Researcher: The target is phage protein GP46 from Methyloversatilis: MQPRIDPATGQYDGTRIGHLGNAVWLRIMTPLGSWWARPDVGSRLHELQRQKSLPRVASLAEQYARQALADLVSSGRAQSVAATATLNAGRLDLNVTVIDGTGRAWSYPFTQVLH

The starting antibody Fv, numbered sequentially along each chain, is: VH: DVQLQESGPSLVKPSQTLSLTCSVTGDIDDRSLLSWIRKFPGNRLEYMGYVASEGILYYNPSLKSRISITRDTSKNQYYLDLNSVTTEDTATYYCANGAFVYWGQGTLVTVSA VL: DIVLTQSPATLSVTPGNSVSLSCRASQSVDKALHWYQQKSHESPRLLIKFTNRLESGIPSRFSGSGSGTDFTLSINSVETEDFGMYFCQQSLQQPMTFGGGTKLEIK

All structures and binding changes here are computed predictions rather than observations.

What does heavy A99→L + light K31→V + light F50→W do?

Modeller: It ranks worse. Light F50 in CDR-L2 rests against target G76 and Q79, while the other two positions only graze the target. Tryptophan may be too bulky there, but this design has no reliable pose to show it.

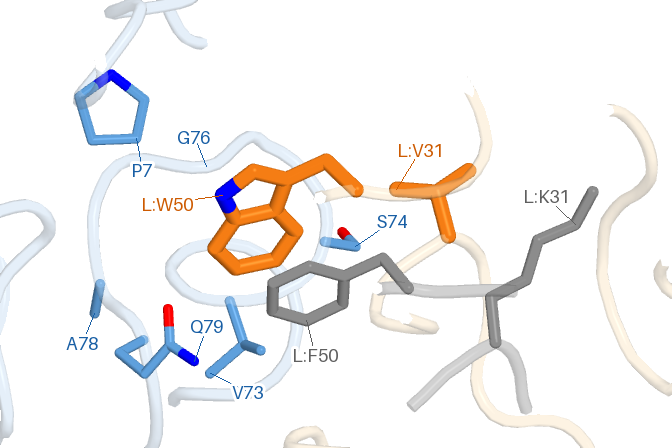
Light F50→W and K31→V near target S74, G76 and Q79, with old side chains gray, new ones orange and target residues blue. Each close-up shows one of several predicted models, with close polar atoms joined by dashes; the text follows the consensus of the predictions, so the two can differ.

Researcher: And heavy A99→N + light D30→R?

Modeller: Predicted binding is essentially unchanged, so the starting design remains the current lead. In CDR-H3, the asparagine amide hydrogen-bonds to the backbone of target G101 and lies against T102 and G103. Light R30 touches target S74, as aspartate did. The added contacts bring no evident benefit.

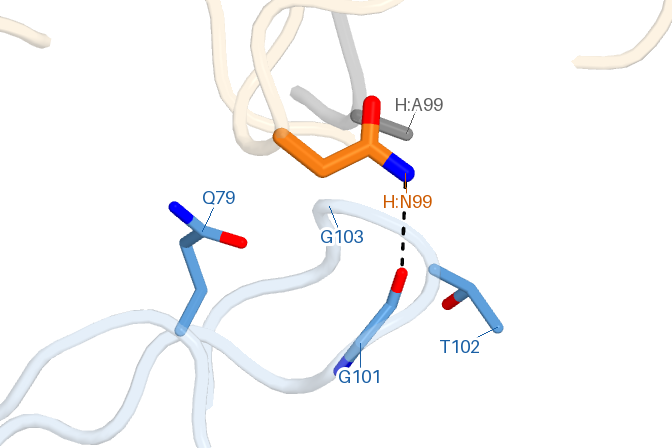
Heavy A99→N beside target G101, T102 and G103.

Researcher: What about heavy R31→N + heavy Y50→L + heavy G98→D?

Modeller: That is far less likely to bind, by the model, and its placement is uncertain. In the current lead, heavy R31 of CDR-H1 lies against target R104 and W106 and pairs backbones with A105. Heavy Y50 covers target I99, and heavy G98 hydrogen-bonds to target Q79 through its backbone. Shorter side chains at 31 and 50 may sacrifice packing.

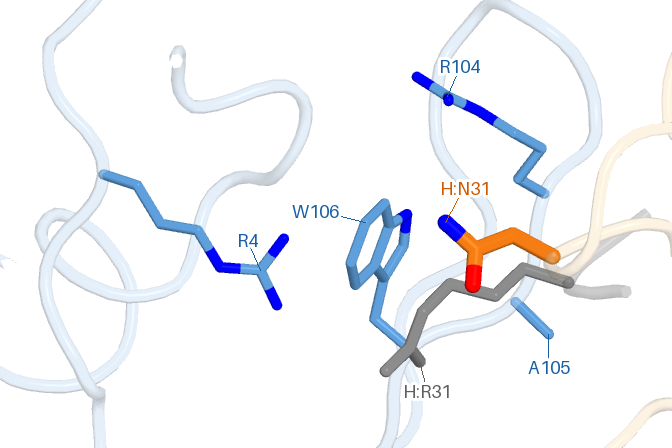
Heavy R31→N, overlaid on the earlier pose, by target R104, A105 and W106.

Researcher: Next is heavy Y50→V + heavy G98→W + heavy F100→Y + light D30→E.

Modeller: It ranks far worse, with no dependable pose. Valine may not reach target I99, and tryptophan could crowd target Q79 where glycine needed little room. The other substitutions are chemically milder, but their effects cannot be separated.

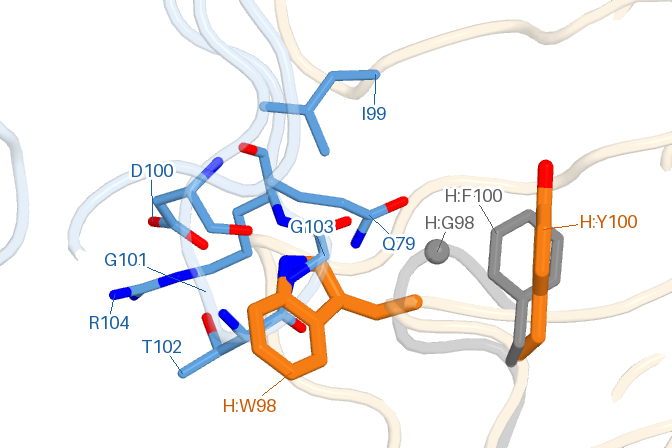
Heavy G98→W and F100→Y, overlaid on the earlier pose, near target Q79 and I99.

Researcher: How does heavy F100→L + heavy V101→K + light L92→M + light Q94→M fare?

Modeller: It is predicted to improve binding and becomes the current lead. In CDR-L3, light L92 packed against target V73, whereas methionine also reaches A70 and S74 along that helix. Light M94 brushes target V81 and A82 as well as S80 and I99. Flexible, nonpolar side chains plausibly suit this surface of small residues. Neither heavy substitution makes lasting contact, though heavy D27 gains a salt bridge to target R104, so credit is uncertain.

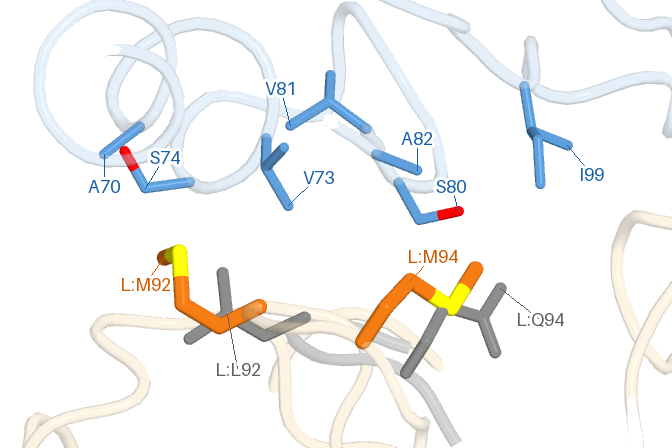
Light L92→M and Q94→M near target A70, V73, S74 and A82.

Researcher: Then heavy D29→W + heavy R31→Y + heavy I56→N + light A32→R?

Modeller: The model rates it much less likely to bind. Tryptophan cannot keep heavy D29's salt bridge to target R104, and heavy R31's packing beside it may suffer. Heavy I56 lay against target A105 and S107, and light A32 skimmed target V73. Without a trustworthy pose, the cause stays open.

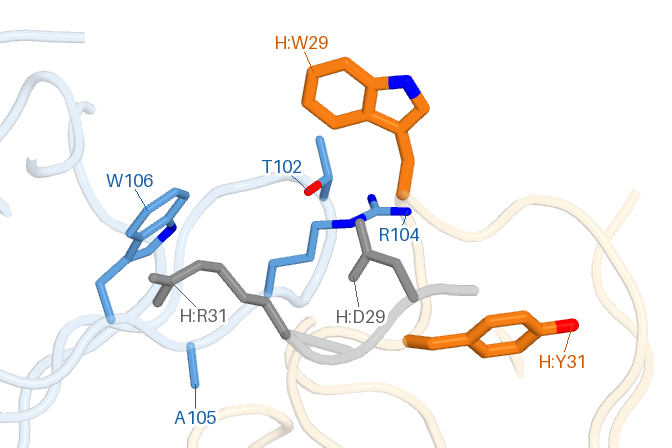
Heavy D29→W and R31→Y, overlaid on the earlier pose, near target R104 and W106.

Researcher: What of heavy I28→S + heavy D29→Q + heavy R31→S + heavy Y50→I?

Modeller: This is predicted to impair binding severely, leaving the pose unresolved. Glutamine lacks the charge that paired with target R104, while the other replacements shrink side chains around target R104, W106 and I99. Those losses may add up.

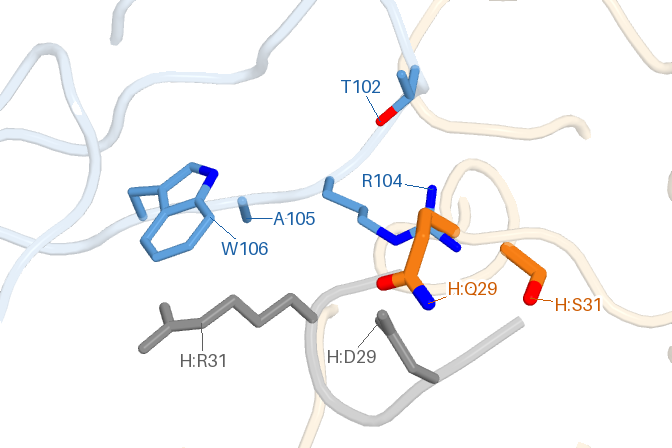
Heavy R31→S and D29→Q, overlaid on the earlier pose, beside target R104 and W106.

Researcher: Consider light F50→S + light S91→T + light M96→L.

Modeller: It ranks much worse and cannot be placed reliably. Serine removes the ring lying against target V73, G76 and Q79. Light S91 hydrogen-bonds to the backbone of target Q79, and threonine, despite its hydroxyl, may fit differently. Light M96 only grazed target S80.

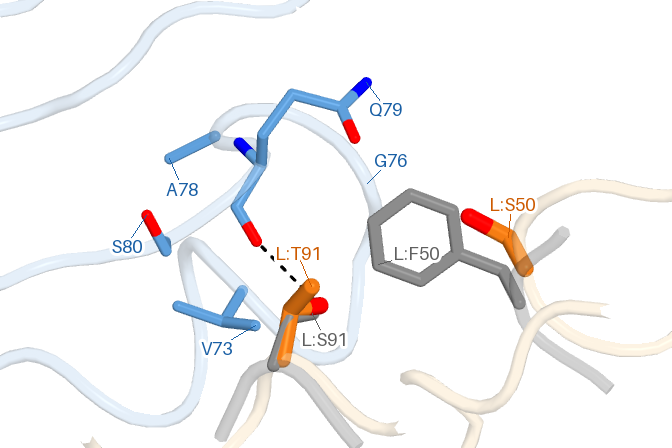
Light F50→S and S91→T around target V73, G76 and Q79.

Researcher: And heavy D29→E + light F50→L + light R53→G?

Modeller: Binding is far less likely, by the model, with no clear pose. Glycine cannot supply light R53's hydrogen bond to the backbone of target S75, and leucine lacks the flat face of light F50. Glutamate keeps the charge facing target R104, though with a longer reach.

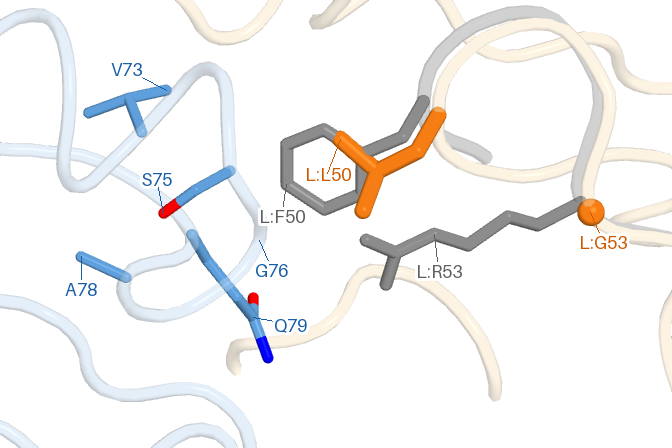
Light F50→L and R53→G near target S75, G76 and Q79.

Researcher: What happens with heavy R31→W + light S91→Y?

Modeller: The design ranks far worse and has no settled pose. Large rings replace the flexible arginine beside target W106 and the small serine at target Q79. Either could disrupt the close approach that hydrogen bonds to the target's backbone require.

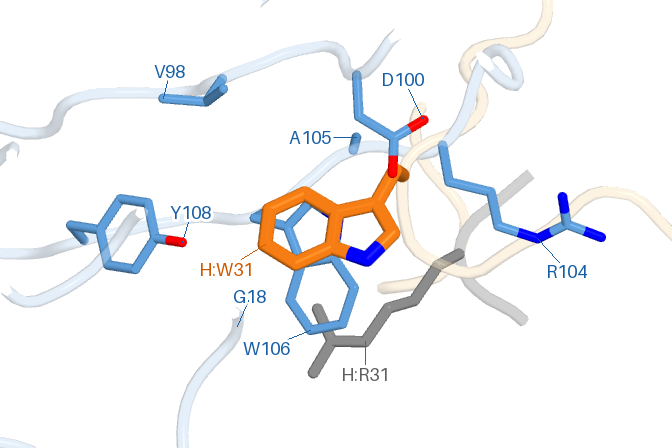
Heavy R31→W, overlaid on the earlier pose, beside target R104, A105 and W106.

Researcher: How about heavy S32→F + light K31→G?

Modeller: It is more likely to bind, by the model, and takes over as the current lead. Heavy S32 skimmed target G103 and R104, and light K31 skimmed target S74, but neither replacement keeps steady contact. Heavy D27's salt bridge, heavy L33's backbone bond to target G103 and heavy I56's packing on target A105 also disappear. The contacts do not explain this gain.

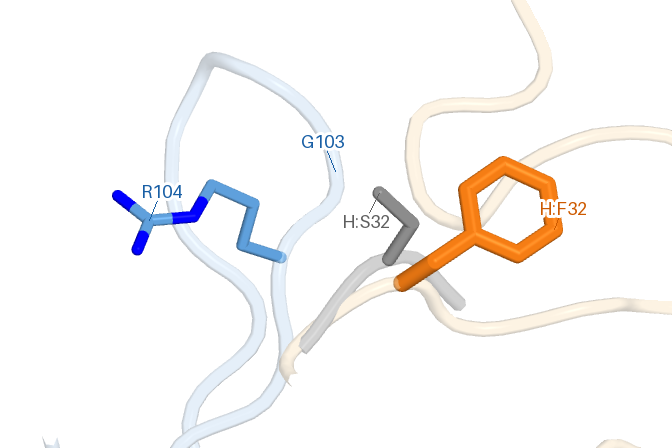
Heavy S32→F near target G103 and R104.

Researcher: Next, heavy G55→R + light D30→R + light M96→L?

Modeller: This ranks better and is the new current lead. Light R30 extends from target S74 to A70, and its positive charge may suit nearby target D71, although no salt bridge appears. Heavy R55 and light L96 merely brush target N95 and S80, respectively, while heavy I56 regains target A105. Light D30→R was in a neutral design earlier, so it cannot take the credit alone.

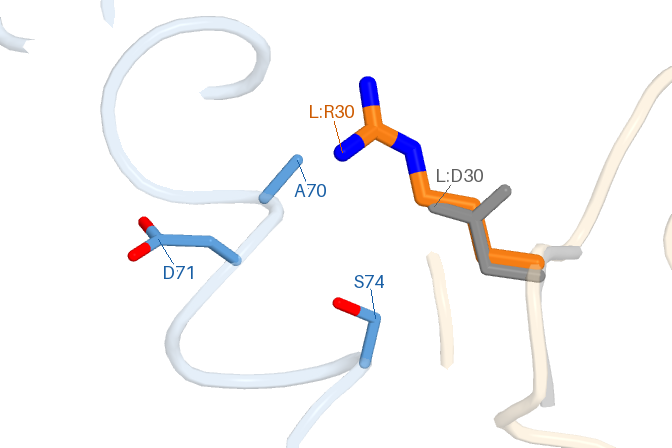
Light D30→R beside target A70, D71 and S74.

Researcher: What does heavy Y50→R + light S91→L do?

Modeller: It is predicted to impair binding greatly. Heavy R50 still touches target I99 and adds a hydrogen bond to target S80. Light L91 packs against target Q79 but loses serine's hydrogen bond, and the pose shifts. The new contacts apparently cannot replace the old fit.

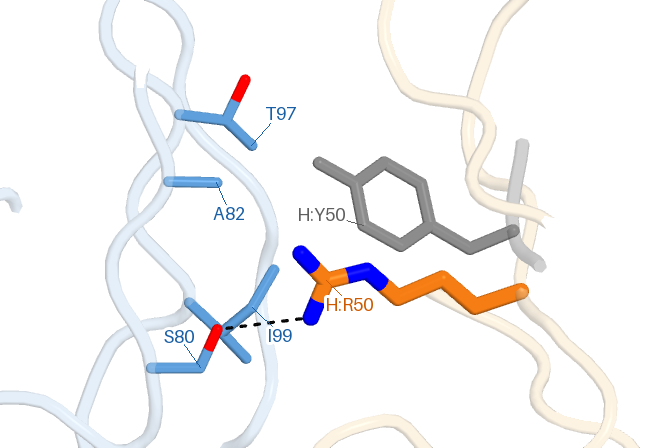
Heavy Y50→R near target S80 and I99.

Researcher: And heavy D30→E + heavy I56→N?

Modeller: It ranks about level, so the current lead stays. Heavy position 30 makes no steady contact either way. In CDR-H2, asparagine gives up isoleucine's packing on target A105 and S107 but hydrogen-bonds to target T97, perhaps an even trade.

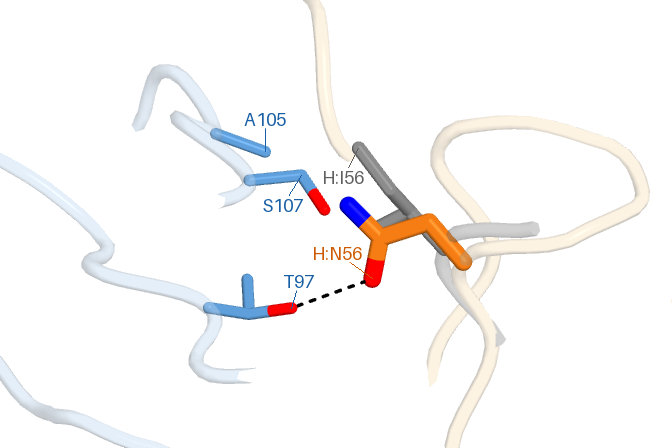
Heavy I56→N beside target T97, A105 and S107.

Researcher: What about heavy A52→V + heavy R55→G + heavy A99→N?

Modeller: Predicted binding hardly moves, and the current lead is kept. Heavy V52 packs against target A105, and heavy N99 again bonds to the backbone of target G101. However, heavy Y50 loses target I99 and heavy I56 loses target A105, which may offset this. Heavy R55, with its faint contact, seems dispensable here.

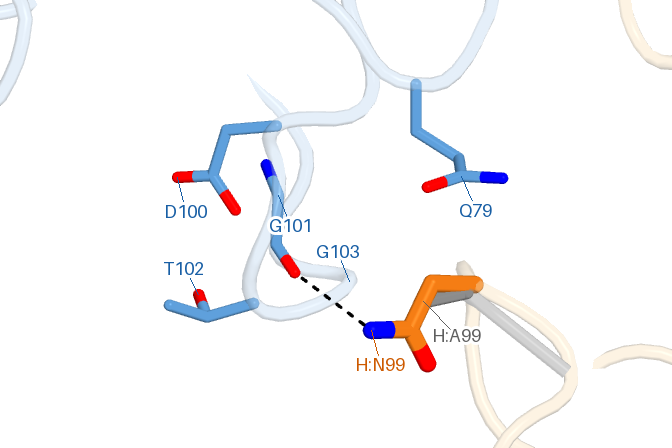
Heavy A99→N near target Q79, G101 and G103.

Researcher: Then heavy D29→R + heavy G98→P + light S91→G + light Q93→R?

Modeller: It ranks far worse, without a credible pose. The arginines put like charges near target R104 and R66, proline constrains CDR-H3, and glycine removes the hydroxyl bonded to target Q79. Any of these could contribute.

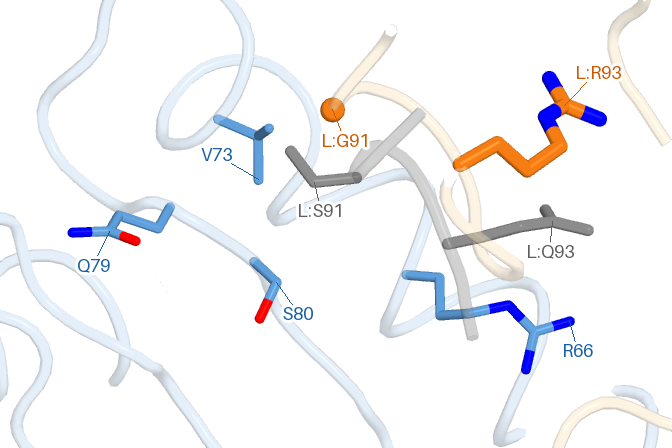
Light S91→G and Q93→R near target R66 and Q79.

Researcher: Which design comes out best?

Modeller: The current lead, which ranks far better than the start and has a confidently predicted interface. It carries heavy S32→F + G55→R + F100→L + V101→K and light D30→R + K31→G + L92→M + Q94→M + M96→L.

Its sequence is: VH: DVQLQESGPSLVKPSQTLSLTCSVTGDIDDRFLLSWIRKFPGNRLEYMGYVASERILYYNPSLKSRISITRDTSKNQYYLDLNSVTTEDTATYYCANGALKYWGQGTLVTVSA VL: DIVLTQSPATLSVTPGNSVSLSCRASQSVRGALHWYQQKSHESPRLLIKFTNRLESGIPSRFSGSGSGTDFTLSINSVETEDFGMYFCQQSMQMPLTFGGGTKLEIK

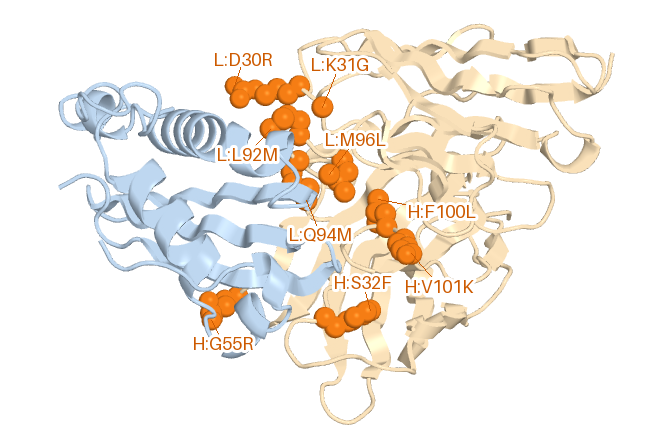
The final complex, with target pale blue, binder pale orange and side chains changed from the start as orange spheres.

Researcher: What does this target want from a binder?

Modeller: Along the target's strands, the predictions favor aspartate at heavy 29 against R104, arginine at heavy 31 beside A105 and W106, and heavy L33 and Y50 over I99. Around target Q79, they favor phenylalanine at light 50 and hydrogen bonds from light H34 and S91, with light R53 bonding to target S75. Methionines at light 92 and 94 and arginine at light 30 suit target A70, V73, S74 and A82. Heavy 56 and 99 tolerate asparagine.

Avoid removing heavy D29's charge, resizing heavy R31, heavy Y50 or light F50, or replacing heavy G98 or light S91. Substitutions always came in groups, so these preferences are inferences, but the predicted gains came from adjusting the rim while keeping those central residues.